# Mutating a nanobody against an Aeromonadaceae DUF2845 protein

The target is a DUF2845 domain-containing protein from Aeromonadaceae.

Target sequence: MFHRIFILLFWLWAWSAQADSMRCNNHLIIDGDPIALLVLHCGEPLVREPAYRYLRNRYGHWHQYPDGERWTYHFGRYQFMQIVTIRDGVITRIENGPRG

Starting nanobody, numbered sequentially along the chain: EVQLVESGGGVVQPGRSLRLSCAASGFTFSNYSMHWVRQAPGKGLEWIGNIFKDGSTLYNPSLKSLVTISRDDSTNTLYLQMNSLRAEDTAIYYCARSGRGGGYSQNNTDGFDSWGKGTLVTVSS

Co-folded model of the target and the binder:
């Protein structure tokens, strides 16, 4: 019983520690990097839109709150777009978007 | 030909304010996002912030309370207002144009495609 619980907690931590990344002009950009590095190496995004955070209100209902920005980069035809979430001047997520 | 000419640098006392200008020519200024970047002696480039075509701004968090970027599309001029200057703000300040005005590109579009020669700001008592 303790062994199974310990394994489950380890898996949860492993999931939270996974780093997203993308490459711009031979520079690696990862979660936690400041927006300054993103702009300096990757330049201006193709699309810039608000990001939202979903939180429960005091009545237990999910509610959408604006929190940061989502920046979409497109580095070449037939490549996946990269969607970068920025909160408080820091990259919090990098994910693949559609192929362009 | 694209030209970016910074001005307004010089020697200023700590705690004072300074406004830098960047005169742009040779392109349709209103179609481009514009950036300010600085380089302190012996250090790498530091992005200060930008102003998008729609006038919205984004700043390096470490400088956010100290700087304001604005643009005047009627005079093709980019501005940097700096307040409460400190010795560590001593640097060459550059204005830069984004490599693309937005939209899809067959080749990767990144970084800045045009830079000014810079203007030196020295913060000294």

Every structure and effect described here is predicted, and none comes from a measurement.

## Step 1: Q106K

What does Q106K do to binding?

Prediction: Binding is enhanced, and the mutation joins the parent sequence.

Gln106, in the binder's CDR3 loop, only grazes target Gly76 and Arg77, and lysine finds no lasting partner. The pose shifts, however. Binder Asp110 gains packing and a hydrogen bond with target His41, plus a backbone hydrogen bond to target Asn25, while binder Tyr104 comes off target His74. Any benefit therefore seems indirect.

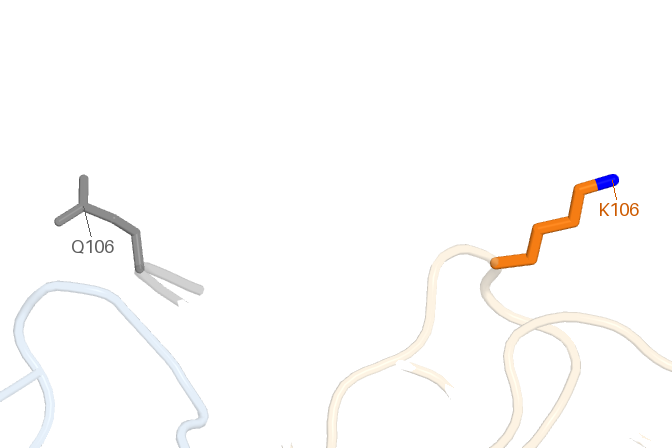
Q106K, with the old binder laid onto the new pose and no target residue near enough to draw; close-ups show old side chains in gray, new ones in orange and target residues in blue. The close-ups each come from a single predicted structure, whose polar contacts are dashed; the text follows the consensus of the predictions, so the two can differ.

## Step 2: G111D

After G111D, does the nanobody bind more or less avidly?

Prediction: Far less avidly, it seems.

In the parent sequence, CDR3's Gly111 forms a backbone-to-backbone hydrogen bond with target Leu40. The aspartate variant cannot be placed reliably. A charged group may be hard to accommodate so close to the end of this target helix.

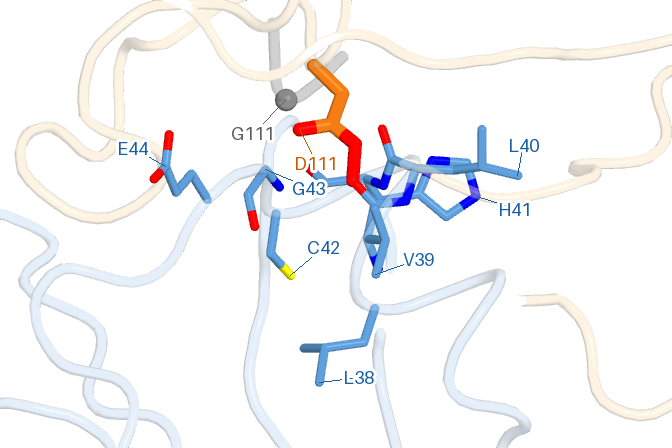
G111D beside the target stretch from Leu38 to Glu44.

## Step 3: F112H

Does F112H retain, exceed or fall short of the parent sequence's binding?

Prediction: It falls far short.

Phe112 of CDR3 rests against target Val39 and Leu40, a hydrophobic patch on the helix. With histidine, no convincing binding arrangement emerges, plausibly because its polar ring is a poor match for those greasy side chains.

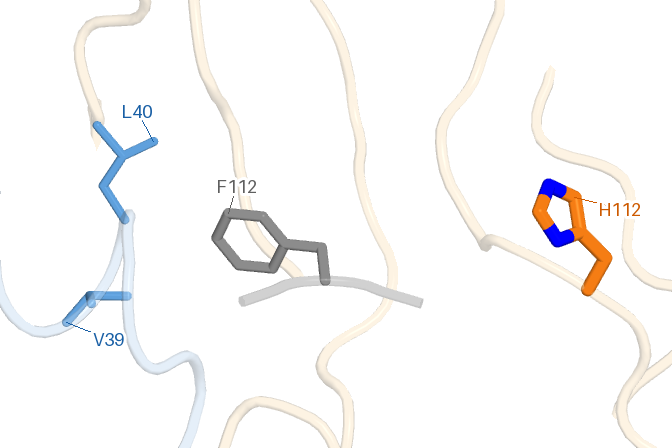
F112H laid onto the earlier design's pose, with target Val39 and Leu40.

## Step 4: L58N

Is L58N positive, negative or null for affinity?

Prediction: Strongly negative, most likely.

Leu58, in the binder's CDR2, nestles against target Ile35 and Trp71. Asparagine leaves the binder's position uncertain. It is close to leucine in size, so the likely problem is a polar amide on a nonpolar surface.

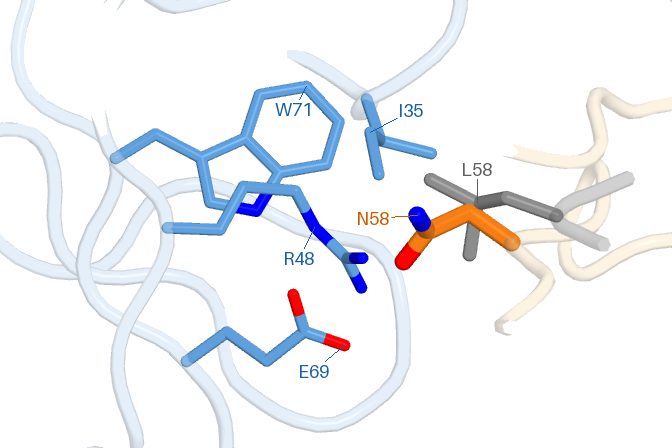
L58N with target Ile35, Arg48, Glu69 and Trp71.

## Step 5: L58Y

What is the consequence of L58Y for binding?

Prediction: Binding is greatly reduced.

Tyrosine replaces the same leucine against target Ile35 and Trp71, and again no dependable complex results. Its hydroxyl may land somewhere unsuitable, but without a trustworthy structure that remains a guess.

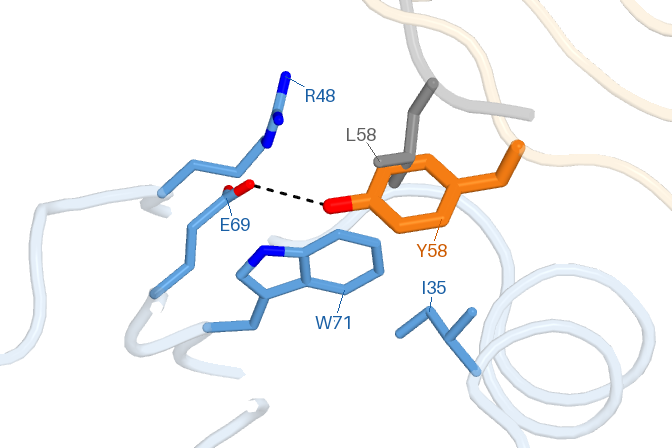
L58Y among target Ile35, Arg48, Glu69 and Trp71.

## Step 6: S33L

With S33L, is the target bound more or less avidly?

Prediction: Much less avidly, it seems.

Ser33 in CDR1 hydrogen-bonds to target Glu44. Leucine cannot make that side-chain bond and probably crowds the acid as well. The variant has no well-defined position on the target.

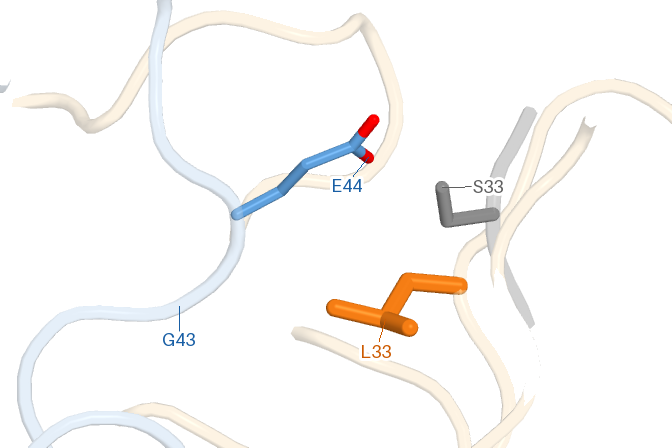
S33L next to target Gly43 and Glu44.

## Step 7: S56G

Does S56G match, exceed or fall short of the parent sequence in binding?

Prediction: It falls short.

Ser56 of CDR2 hydrogen-bonds to target Arg48, whereas glycine has no hydroxyl and keeps no regular contact. The backbone bond from binder Asp110 to target Asn25 also disappears. Either loss, or a more flexible CDR2, could contribute.

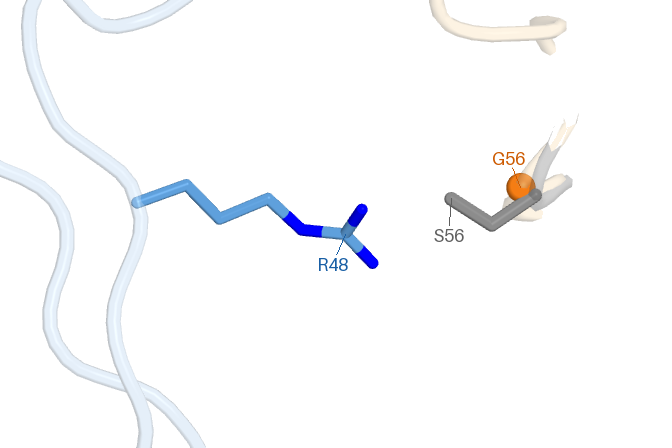
S56G with target Arg48.

## Step 8: S33A

How does S33A rate for affinity: positive, negative or null?

Prediction: Negative, most likely.

Alanine still touches target Glu44 but gives up serine's hydrogen bond. Binder Ser98 switches its own bond to that glutamate's backbone, and binder Asp110 stops packing against target His41. The penalty is milder than with leucine, suggesting that both small size and the hydroxyl matter.

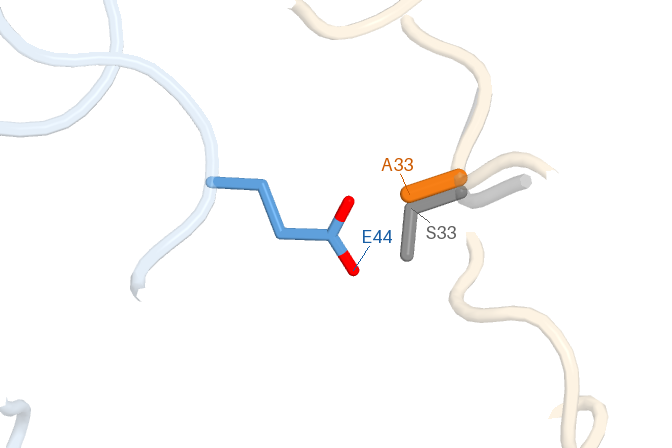
S33A with target Glu44.

## Step 9: H35S

How does H35S affect binding?

Prediction: Binding is essentially unaltered, and the parent sequence stays as it is.

His35 of CDR1 only brushes target Val39 and Glu44, and serine keeps just the faint Val39 contact. Binder Ser98 loses its hold on target Glu44 at no evident cost. In this setting, the histidine appears to contribute little.

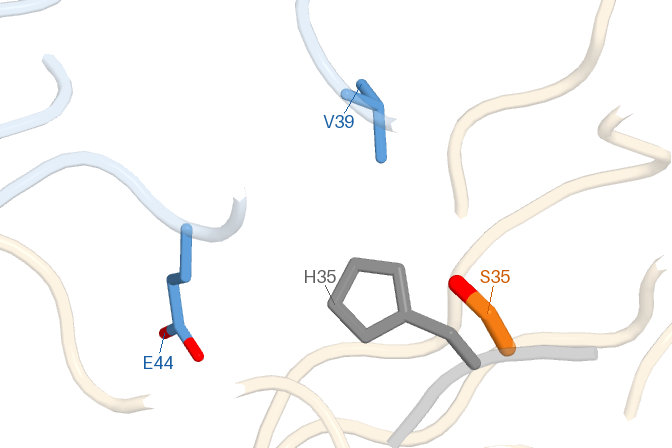
H35S near target Val39 and Glu44.

## Step 10: F112L

After F112L, does the binder hold on more or less avidly?

Prediction: Apparently neither; binding looks unchanged, and the binder keeps Phe112.

Leucine maintains the contact with target Leu40 but not Val39. Among other adjustments, binder Trp47 takes over from binder Leu45 against target Leu40. Set beside the histidine result, this suggests that hydrophobicity matters more here than an aromatic ring.

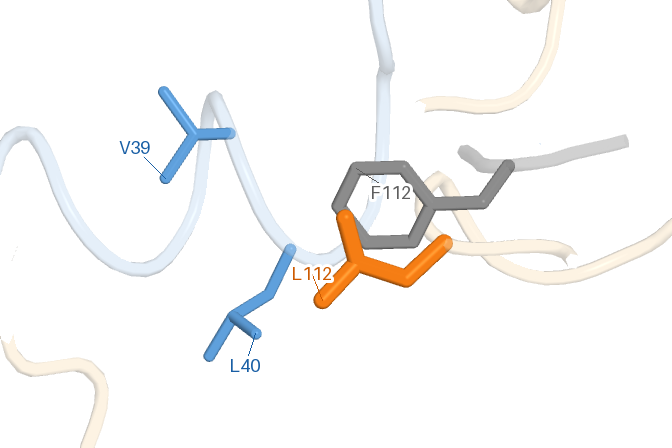
F112L with target Val39 and Leu40.

## Step 11: G111P

Does G111P retain, exceed or fall short of the parent sequence's binding?

Prediction: It far exceeds it, and the mutation is carried forward.

Proline, which has no backbone NH, trades glycine's hydrogen bond with target Leu40 for packing against target His41, Cys42 and Gly43. Binder His35 and Asn50 now both hydrogen-bond to target Glu44. In return, binder Ser56 loses its bond to target Arg48, and binder Asp110 loses the bonds gained in step 1. The rigid ring may fit the helix end and seat the binder better around the glutamate.

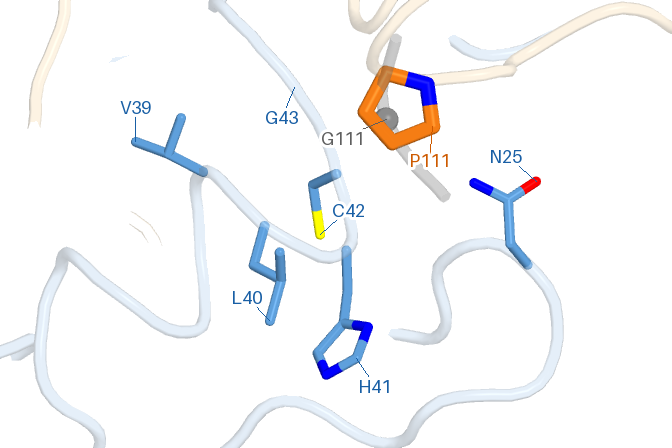
G111P with target Asn25 and Val39 through Gly43.

## Step 12: S33Y

Is S33Y positive, negative or null for affinity?

Prediction: Strongly negative, most likely.

Binder Ser33 still hydrogen-bonds to target Glu44 in the new parent sequence, and tyrosine yields no credible complex. It too has a hydroxyl, but on a long ring that probably cannot fit where serine does.

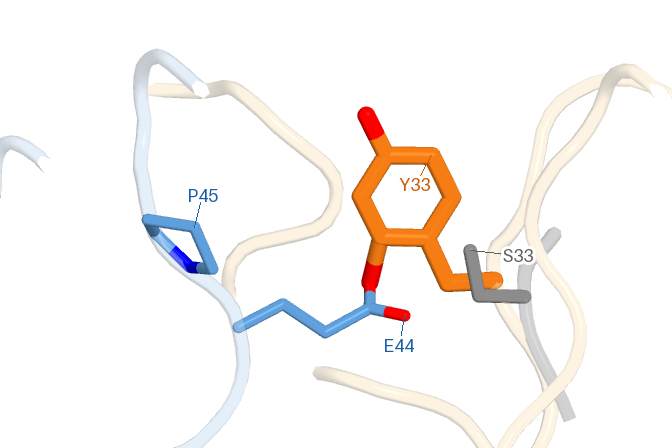
S33Y beside target Glu44 and Pro45.

## Step 13: Y104D

What does Y104D mean for binding?

Prediction: Binding is about the same, and the mutation is not kept.

Tyr104 of CDR3 lies against target Gly76 and Arg77. Aspartate instead makes a backbone-to-backbone hydrogen bond with target His74. Such a bond needs no particular side chain, which may explain why so different a residue is tolerated.

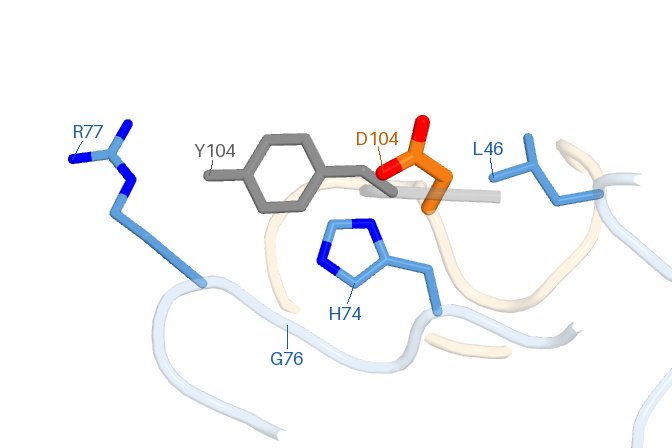
Y104D with target Leu46, His74, Gly76 and Arg77.

## Step 14: L58W

With L58W, does the nanobody bind more or less avidly?

Prediction: Apparently neither, so Leu58 stays in the parent sequence.

Tryptophan preserves leucine's contacts with target Ile35 and Trp71 and extends to Glu69 and Ile86. Binder Phe52 adds packing, and binder Asp54 forms a salt bridge with target Arg48, yet there is no net gain. Bulk alone evidently cannot explain the tyrosine result; the nature and placement of polar groups may matter more.

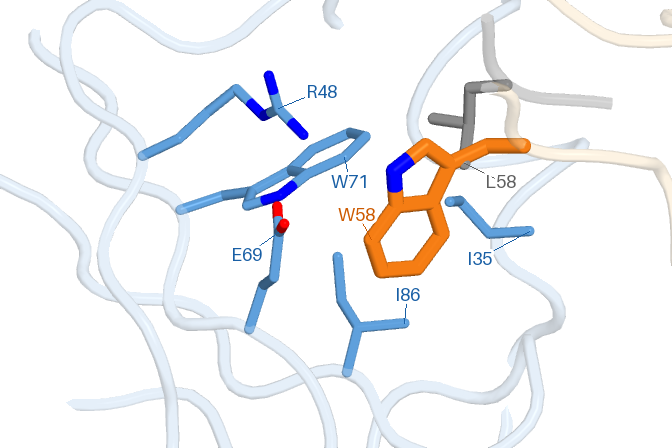
L58W with target Ile35, Arg48, Glu69, Trp71 and Ile86.

## Step 15: S33F

Does S33F match, exceed or fall short of the parent sequence in binding?

Prediction: It falls far short.

Phenylalanine removes the hydroxyl that bonds to target Glu44, and the binder's placement becomes unreliable. Together with leucine and tyrosine, it points to a site too tight for large side chains.

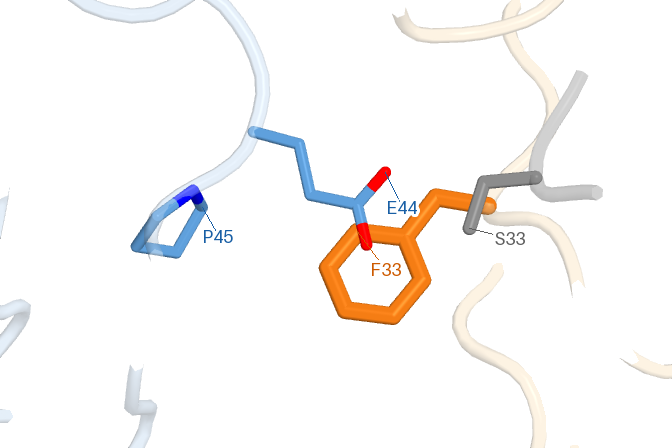
S33F beside target Glu44 and Pro45.

## Step 16: F52W

How does F52W rate for affinity: positive, negative or null?

Prediction: Positive, most likely, and it enters the parent sequence.

Phe52 of CDR2 leans on target Glu44 and Arg48. Tryptophan keeps both contacts and adds a hydrogen bond to the glutamate. Its indole NH, a donor that phenylalanine lacks, is the probable source of the gain.

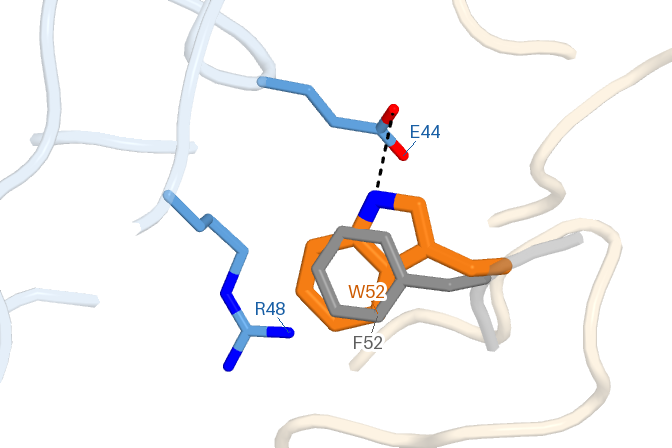
F52W with target Glu44 and Arg48.

## Step 17: R100H

What is the effect of R100H on binding?

Prediction: Binding is essentially unaltered, and the mutation is left behind.

Neither arginine nor histidine at this CDR3 position engages the target consistently, which fits the lack of change.

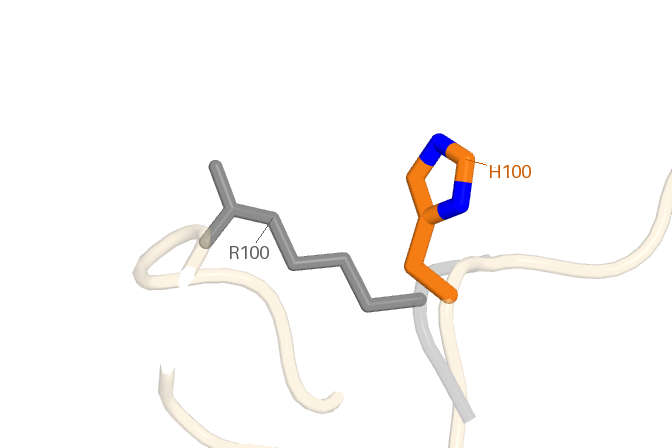
R100H, with no target residue close enough to show.

## Step 18: F29V

After F29V, is the target bound more or less avidly?

Prediction: Less avidly, it seems.

Neither residue at this CDR1 position makes sustained contact with the target. Even so, binder Ser33 and His35 lose their hydrogen bonds to target Glu44, and new contacts from binder Trp52 and Ser98 apparently fail to compensate. The phenylalanine may support CDR1 from within, keeping its donors in place.

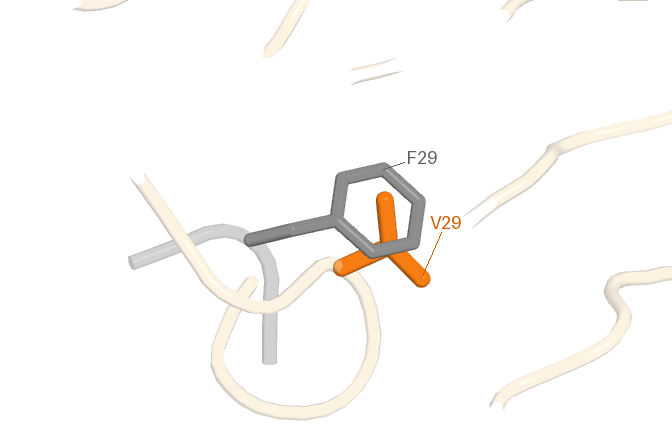
F29V, with no target residue within drawing range.

## Step 19: P111T

Does P111T retain, exceed or fall short of the parent sequence's binding?

Prediction: It falls short, so proline stays.

Threonine hydrogen-bonds to target Asn25 and the His41 backbone, but of proline's packing on His41, Cys42 and Gly43, it keeps only the last. Binder Trp52 loses its bond to target Glu44 as binder Ser98 gains one, and binder Tyr104 loses a backbone bond to target His74. The new polar contacts seem not to replace proline's shape and rigidity.

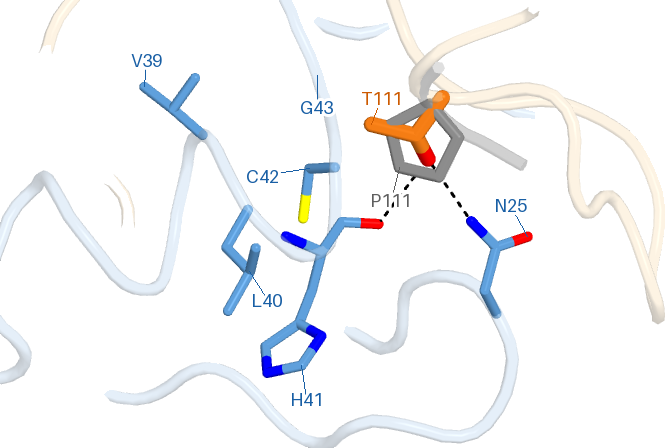
P111T with target Asn25 and Val39 through Gly43.

## The final design: F52W+Q106K+G111P

The best design carries F52W+Q106K+G111P and is predicted, with a confidently modelled interface, to bind far better than the starting nanobody.

Final sequence: EVQLVESGGGVVQPGRSLRLSCAASGFTFSNYSMHWVRQAPGKGLEWIGNIWKDGSTLYNPSLKSLVTISRDDSTNTLYLQMNSLRAEDTAIYYCARSGRGGGYSKNNTDPFDSWGKGTLVTVSS

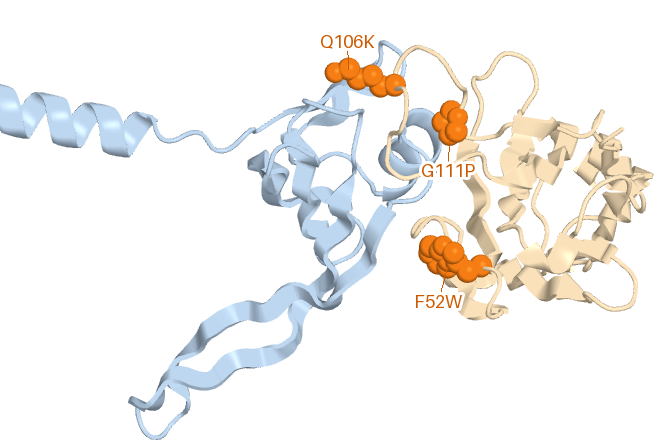
The whole final complex, with the target pale blue, the binder pale orange and the side chains of F52W+Q106K+G111P as orange spheres.

## What this target wants from a binder

The predictions favor surrounding target Glu44 with hydrogen-bond donors, here binder Ser33, His35, Asn50 and Trp52. Position 33 does best with a small hydroxyl side chain, and position 52 with an aromatic ring that also donates a bond.

They also favor covering the target's hydrophobic surface. Binder Leu45, Trp47 and Phe112 gather around target Leu40, while binder Leu58 covers target Ile35 and Trp71. Leucine at binder position 112 and tryptophan at 58 are tolerated. At the end of the target helix, proline is the preferred residue for binder position 111. Binder Lys106 and Phe29 appear to help indirectly.

The binder changes to avoid, according to the predictions, are bulk or loss of the hydroxyl at 33, asparagine or tyrosine at 58, histidine at 112, aspartate or threonine in place of proline at 111, and trimming Phe29 to valine or Ser56 to glycine.